Designing a minibinder against a winged helix-turn-helix regulator

The target is a winged helix-turn-helix transcriptional regulator from Actinomycetota, possibly a single domain of it.

Target sequence: MRELRRGAGMQRLRERIYGDDPDALDIGQQDALEVVAALGSARMTEVAAALRVDASTATRAIARLESAGLVGRGRAGDDGRSVVVAITARGEDRLARLGTIARAALRELYAGFDSDELGQLAHLLERLVGAVDALVQPT

Starting binder: GKMTKTQIEVSAIHYSQLFKDVEDPEMRRLDAVVFFIITKLGDPETEEDLADALLNLRDFKHNLDKLEAAE

Folding the sequences together gives this model.
Amino acid sequence: MRELRRGAGMQRLRERIYGDDPDALDIGQQDALEVVAALGSARMTEVAAALRVDASTATRAIARLESAGLVGRGRAGDDGRSVVVAITARGEDRLARLGTIARAALRELYAGFDSDELGQLAHLLERLVGAVDALVQPT
Amino acid sequence: GKMTKTQIEVSAIHYSQLFKDVEDPEMRRLDAVVFFIITKLGDPETEEDLADALLNLRDFKHNLDKLEAAE
């Protein structure tokens, strides 16, 4: 299993971005909401696969979001027989607030850079990706 | 660790949506990339962790490219 590093530094950074909201979702709930929002609608198997958890864990995460009014169940597929989970208006509002928090955090991070320097940062990140591509190409 | 193809694709969609209201396309892309770095790339402590983080970043940016090309 591949996993992102979950050391103390990563935890503190995530807490700064997500954790000061008194209605904050736990990490599993937040991850599940992000999956549903990104896919627009999702079958439970798709949620489980995207989270790399078993079906019962995905079901519990969705049930908590549903209880909070952030997602709801609907029907999809050509004949409407598939049950899917979709974000609600309240869920969309929660994600809009996350977007506001994210932009504020990035603005704070950028405070030491002027616009030319941010342009250089963007360019250097593209160069880094190009160097990674070159490094992993066998020939 | 290395993220799966699905995890990368989901992250790219989600973070491009988070910043869709940023007017400048170059800044919108930078915001998505920097936010991915700080929220999804781990705190690499081994050479293998660092290699995984770099591959995840590469795959994330490639997925942003795909989304922008489809617009």

All the structures and binding changes here are computed predictions, not experimental observations.

1. We begin with L41F and K61E. Binder L41, in helix 2, grazes target M10, while K61, in helix 3, lies against target V129 and forms a salt bridge with E126. The variant ranks about the same, so the starting design remains the parent sequence. F41 finds no steady partner and E61 keeps only V129, which suggests the bridge is dispensable.

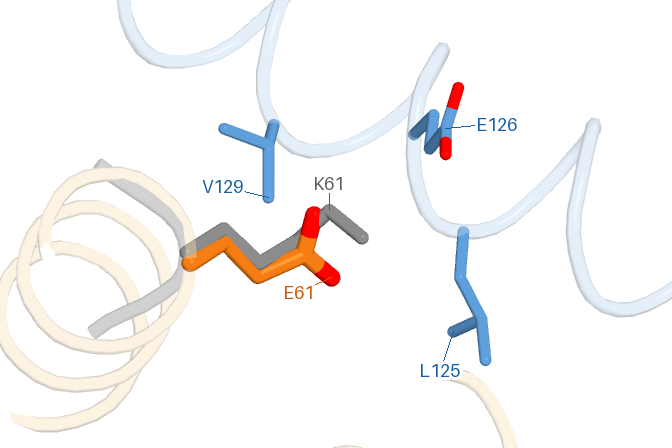
K61E beside target L125, E126 and V129, with the old side chain gray, the new one orange and target residues blue. Dashes in these pictures mark polar contacts in a single prediction; a bond that most other predictions lack is treated as absent in the text.

2. Next come T6K, H14F and L41I. In helix 1, T6 touches target A50 and H14 touches E34; L41 has only its light contact with M10. This variant ranks better, and all three substitutions enter the parent sequence. K6 stays on A50 and I41 has no steady contact, but F14 adds target A37 and L95. A nonpolar ring plausibly suits that patch, although its contribution is not isolated.

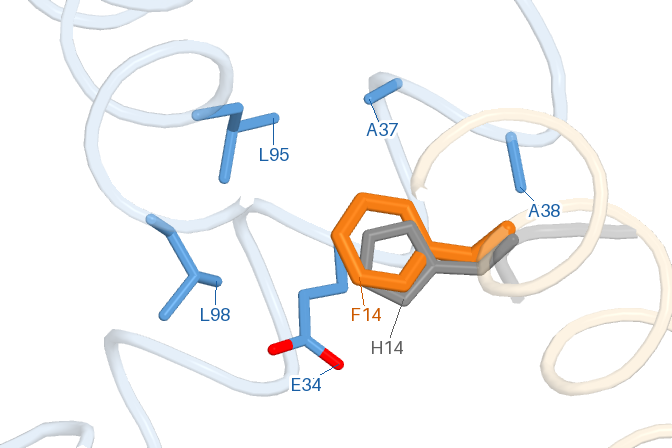
H14F with target E34, A37, A38, L95 and L98.

3. F35L changes a helix 2 residue resting on target I17, Y18 and A102, and R58Q removes a helix 3 arginine that touches V129 and pairs with D133. The ranking holds level, and neither is kept. L35 only brushes I17 and A102, and Q58 retains just V129. Apparently the interface can absorb these losses.

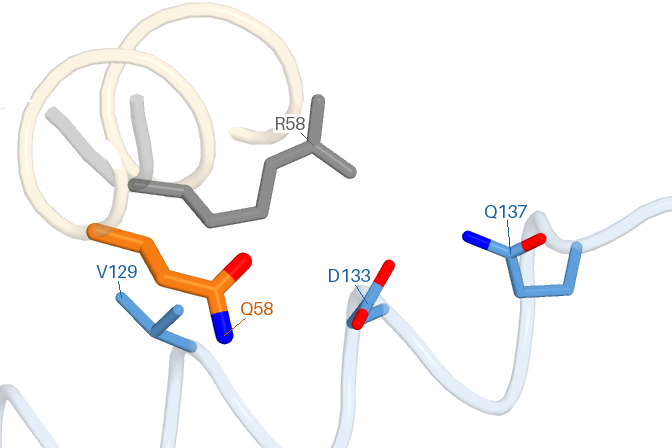
R58Q with target V129, D133 and Q137.

4. Now we combine Q17T, R29F and L57E. Q17, in helix 1, has no steady contact; R29, in helix 2, pairs with target E126; and L57, in helix 3, skims V129. The result ranks far worse and is set aside. No reliable binding arrangement emerges, so contacts cannot explain it. Losing the bridge or placing a charge near nonpolar V129 might contribute.

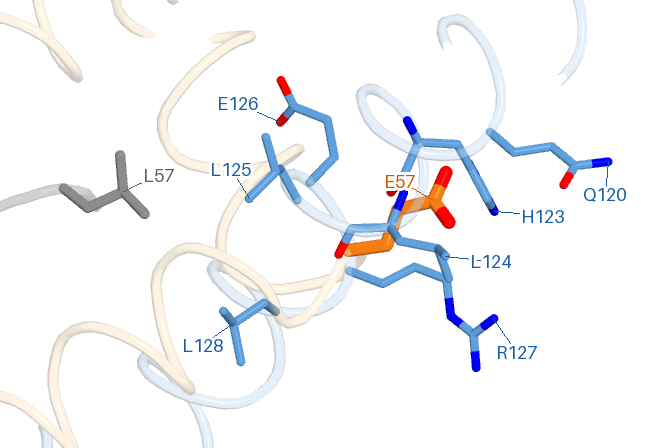
L57E, overlaid on the parent's pose, near target residues including L124, L125, E126 and L128.

5. T4S alters a loop residue lying against target R52, and K40L replaces a helix 2 lysine paired with target D31. Together they rank far worse, leaving the parent sequence unchanged. S4 hardly reaches R52, L40 has no steady partner, and binder D43 loses target G7 and M10. Leucine cannot complement an aspartate, a plausible cause, though both sites change at once.

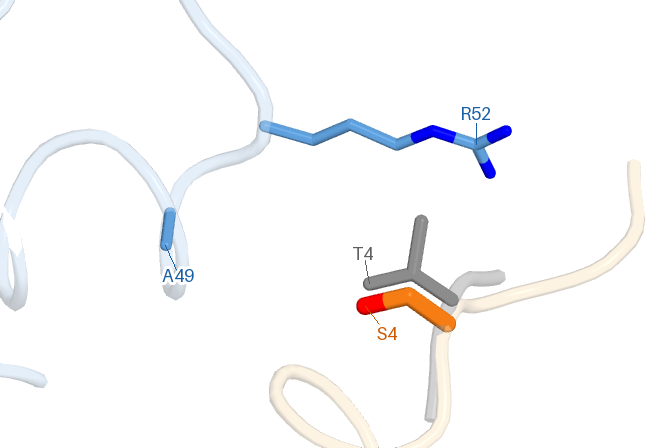
T4S with target A49 and R52.

6. F35L returns, joined by I38L and E45D. F35 sits on target I17, Y18 and A102, its helix 2 neighbor I38 touches M10, L13 and R14, and loop residue E45 has no steady contact. This combination ranks worse and is dropped. L35 keeps only I17, L38 loses R14, and D45 grazes R6. Since F35L was tolerated earlier, the altered branching at 38 is a suspect, though E45D or combined effects could matter.

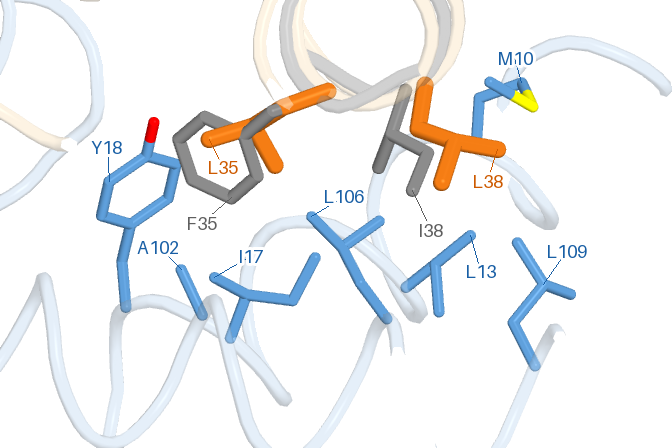
I38L and F35L among target residues including M10, L13, I17, Y18 and A102.

7. Here the substitutions are F14V and E45F. F14 covers target E34, A37 and L95, whereas E45 has no regular partner. The variant ranks far worse, and we keep neither. F45 gains packing and a backbone hydrogen bond with target R6, but V14 holds only E34. Valine is probably too short to span the patch.

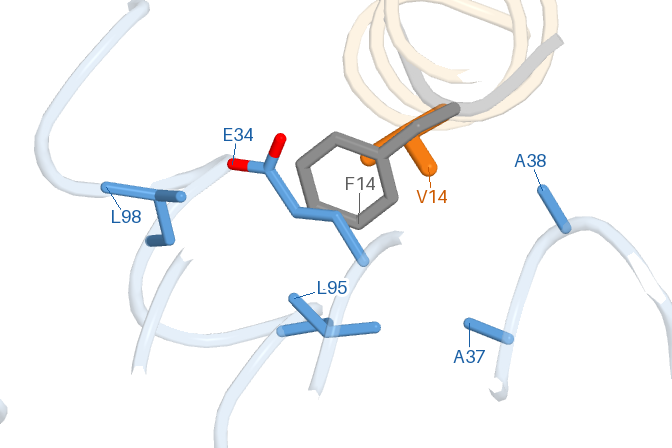
F14V with target E34, A37, A38, L95 and L98.

8. Consider L30M, K40P and K61Y. L30, in helix 2, nestles against target Y110, L118, L121 and A122; K40 pairs with target D31; and K61 meets E126 and V129. Ranking far worse, this set is discarded. M30 loses Y110 and L118, P40 trades the salt bridge for contact with M10, and Y61 touches the same residues without a bridge. Proline may also distort helix 2, so there are several possible causes.

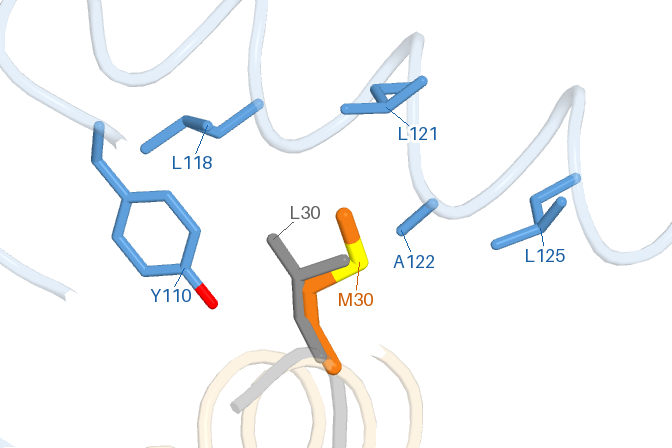
L30M with target Y110, L118, L121, A122 and L125.

9. F14D, R29Y and I38S change the ring on target E34, A37 and L95, the arginine paired with E126, and the isoleucine on M10, L13 and R14. The design ranks far worse, so the parent sequence stands. The binder shifts: D14 sits near the like-charged E34, Y29 lies on L125 and E126, and S38 keeps only L13. Repulsion and lost nonpolar packing probably both contribute.

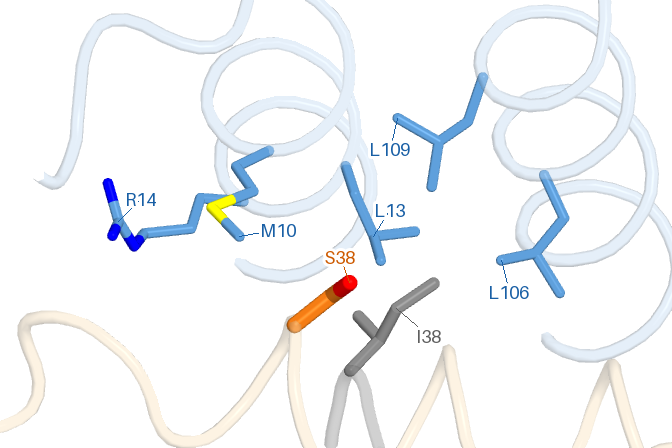
I38S with target M10, L13, R14, L106 and L109.

10. We turn to F19L and L55T. F19, in helix 1, contacts target A102, R103 and L106, and L55, in helix 3, touches V136. The ranking scarcely moves, and neither is adopted. L19 merely grazes R103, T55 has no steady contact, and binder L18 loses its backbone hydrogen bond to R103. The contacts do not explain why this costs so little.

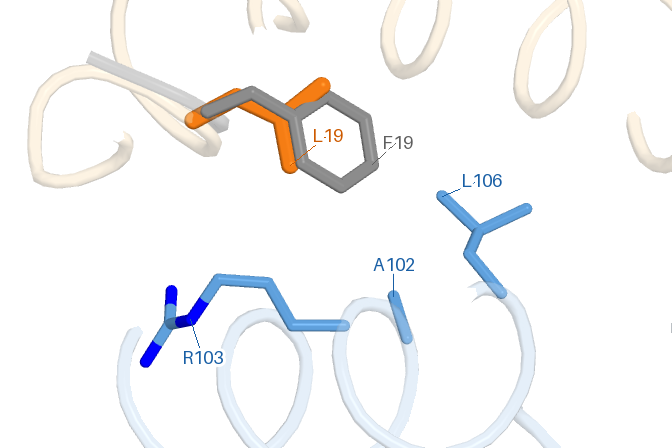
F19L with target A102, R103 and L106.

11. Q7F replaces a helix 1 glutamine lying against target R52, while F35E replaces the ring on I17, Y18 and A102. This pair ranks far worse and goes no further. The model gives no dependable placement for the binder. Burying a charge at 35, where leucine can be tolerated, is a likely penalty, but the bulk of F7 could also interfere.

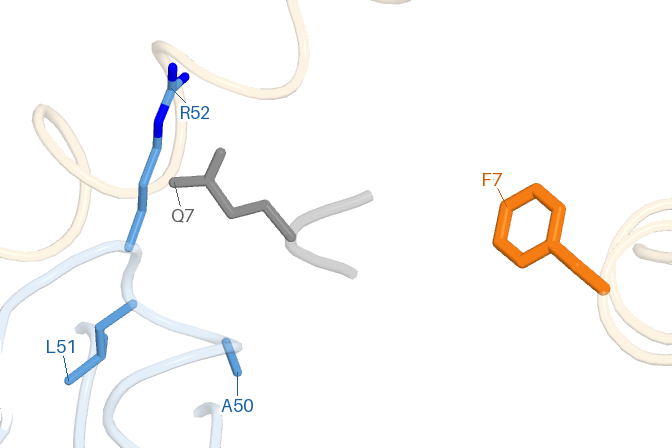
Q7F, overlaid on the parent's pose, with target A50, L51 and R52.

12. With I38M and L55N, we change the contacts to target M10, L13 and R14, and to V136, respectively. The variant ranks worse and is not retained. M38 keeps L13 but exchanges M10 and R14 for L106, and N55 has no steady partner. Because threonine was tolerated at 55, the likelier explanation is that position 38 prefers isoleucine's shape.

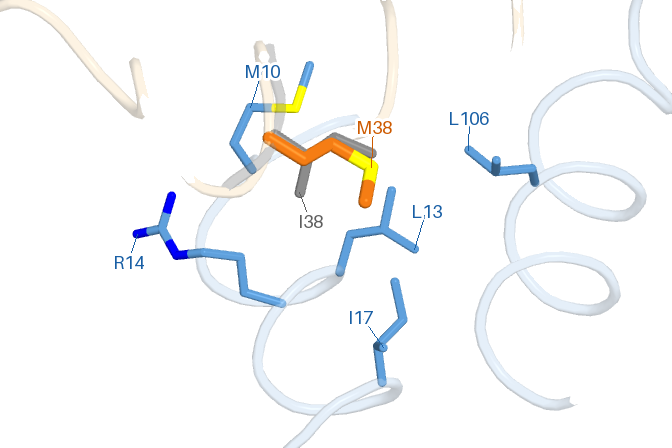
I38M with target M10, L13, R14, I17 and L106.

13. Now take E45Q and K61M. E45 lacks a steady contact, and K61 lies on target V129 while pairing with E126. This design ranks better and becomes the parent sequence. Q45 still has no steady partner, whereas M61 packs against L125, E126 and V129, and binder T39 gains a backbone hydrogen bond to target R14. Added nonpolar contact may help, though removing the charge at 45 could matter too.

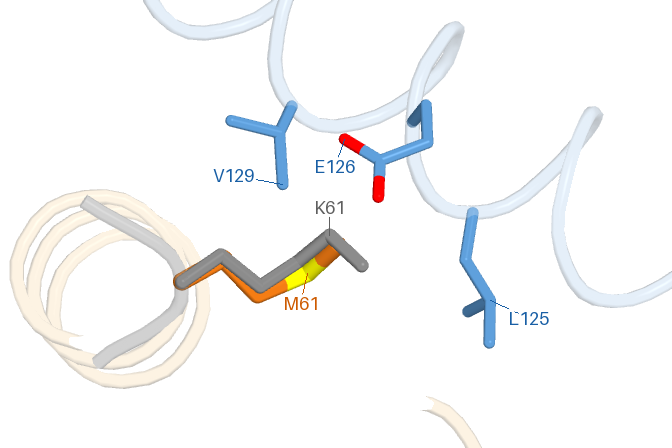
K61M with target L125, E126 and V129.

14. F14I, F35Y and Q45F alter the ring on target E34, A37 and L95, the ring on I17, Y18 and A102, and the unpartnered loop glutamine. Against the new parent sequence they rank worse, and none is kept. I14 exchanges L95 for A38, Y35 loses Y18, and F45 skims G7. As with valine, failing to reach L95 may matter, although F45 is common to both variants.

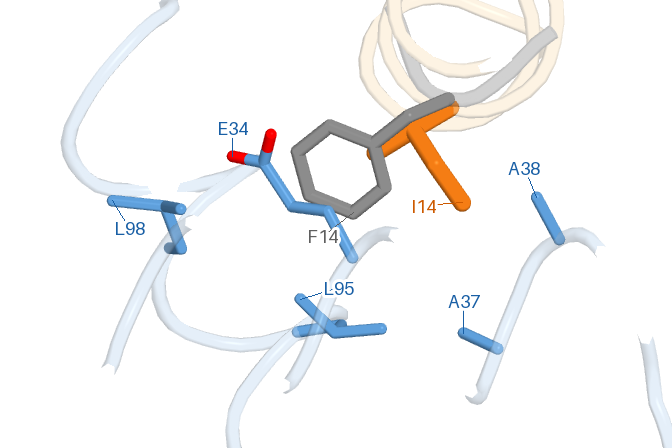
F14I with target E34, A37, A38, L95 and L98.

15. L55Y, R58E and M61R all fall in helix 3. L55 brushes target V132 and V136, R58 touches V129 and V132 and pairs with D133, and M61 covers L125, E126 and V129. The variant ranks level with the parent sequence, which stays. Y55 has no steady contact and E58 approaches the like-charged D133, but R61 forms a bridge with E126. Gains and losses may cancel, or this face may simply be tolerant.

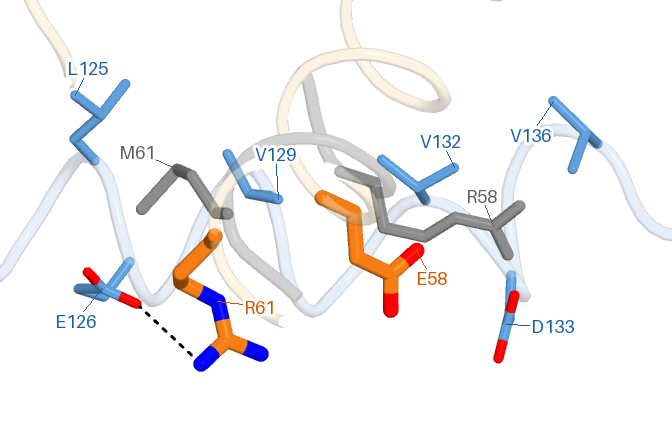
R58E and M61R with target L125, E126, V129, V132, D133 and V136.

16. T4S reappears alongside D21E. T4 rests on target R52, and loop residue D21 has no steady contact. The ranking is essentially unchanged, so neither carries forward. S4 maintains its packing, and the longer E21 forms a salt bridge with target R103. Serine's tolerance here points toward K40L as the main cost in variant 5.

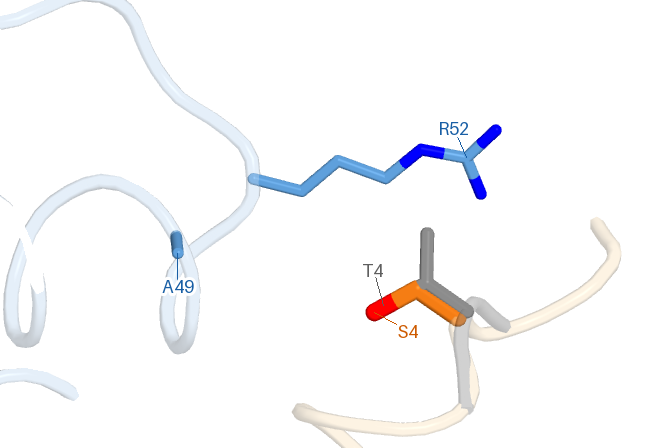
T4S with target A49 and R52.

17. S11M, in helix 1, accompanies D21E; neither original residue has a steady target contact. This variant ranks about the same, and the parent sequence is retained. M11 finds no partner, while E21 again pairs with R103. That bridge seems to add little, perhaps because water competes for both charges.

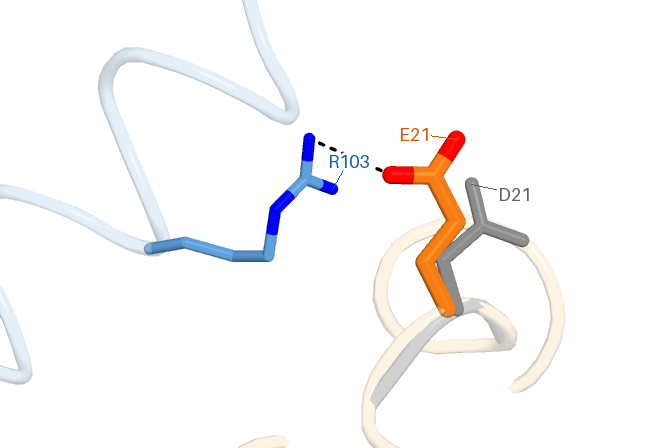
D21E with target R103.

The best design overall is variant 13, carrying T6K, H14F, L41I, E45Q and K61M. It ranks far better than the start, and its interface is predicted with confidence.

Final binder: GKMTKKQIEVSAIFYSQLFKDVEDPEMRRLDAVVFFIITKIGDPQTEEDLADALLNLRDFMHNLDKLEAAE

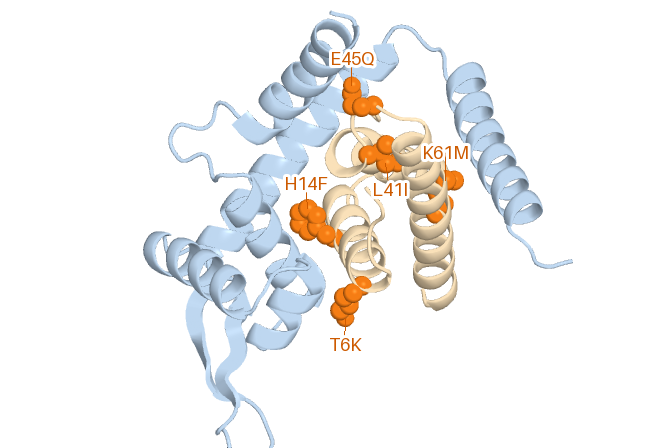
The final complex, with the target pale blue, the binder pale orange and side chains that differ from the start as orange spheres.

So what does this target want? The predictions favor broad nonpolar packing with a few well-placed charges, although every variant combines substitutions, so individual preferences remain inferences. On helix 1, they favor phenylalanine at 14, reaching target A37 and L95. On helix 2, they favor leucine at 30 against L118, L121 and A122, a nonpolar side chain at 35 beside I17 and A102, and isoleucine at 38 against M10 and L13. On helix 3, methionine at 61 fits over L125 and V129, though arginine is tolerated alongside other changes.

Among the charges, binder K40 opposite target D31 looks worth keeping, as, less certainly, does R29 opposite E126. Bridges from positions 21 and 58 appear optional. The predictions argue against smaller or acidic residues at 14, a charge at 35, other shapes at 38, and leucine or proline at 40.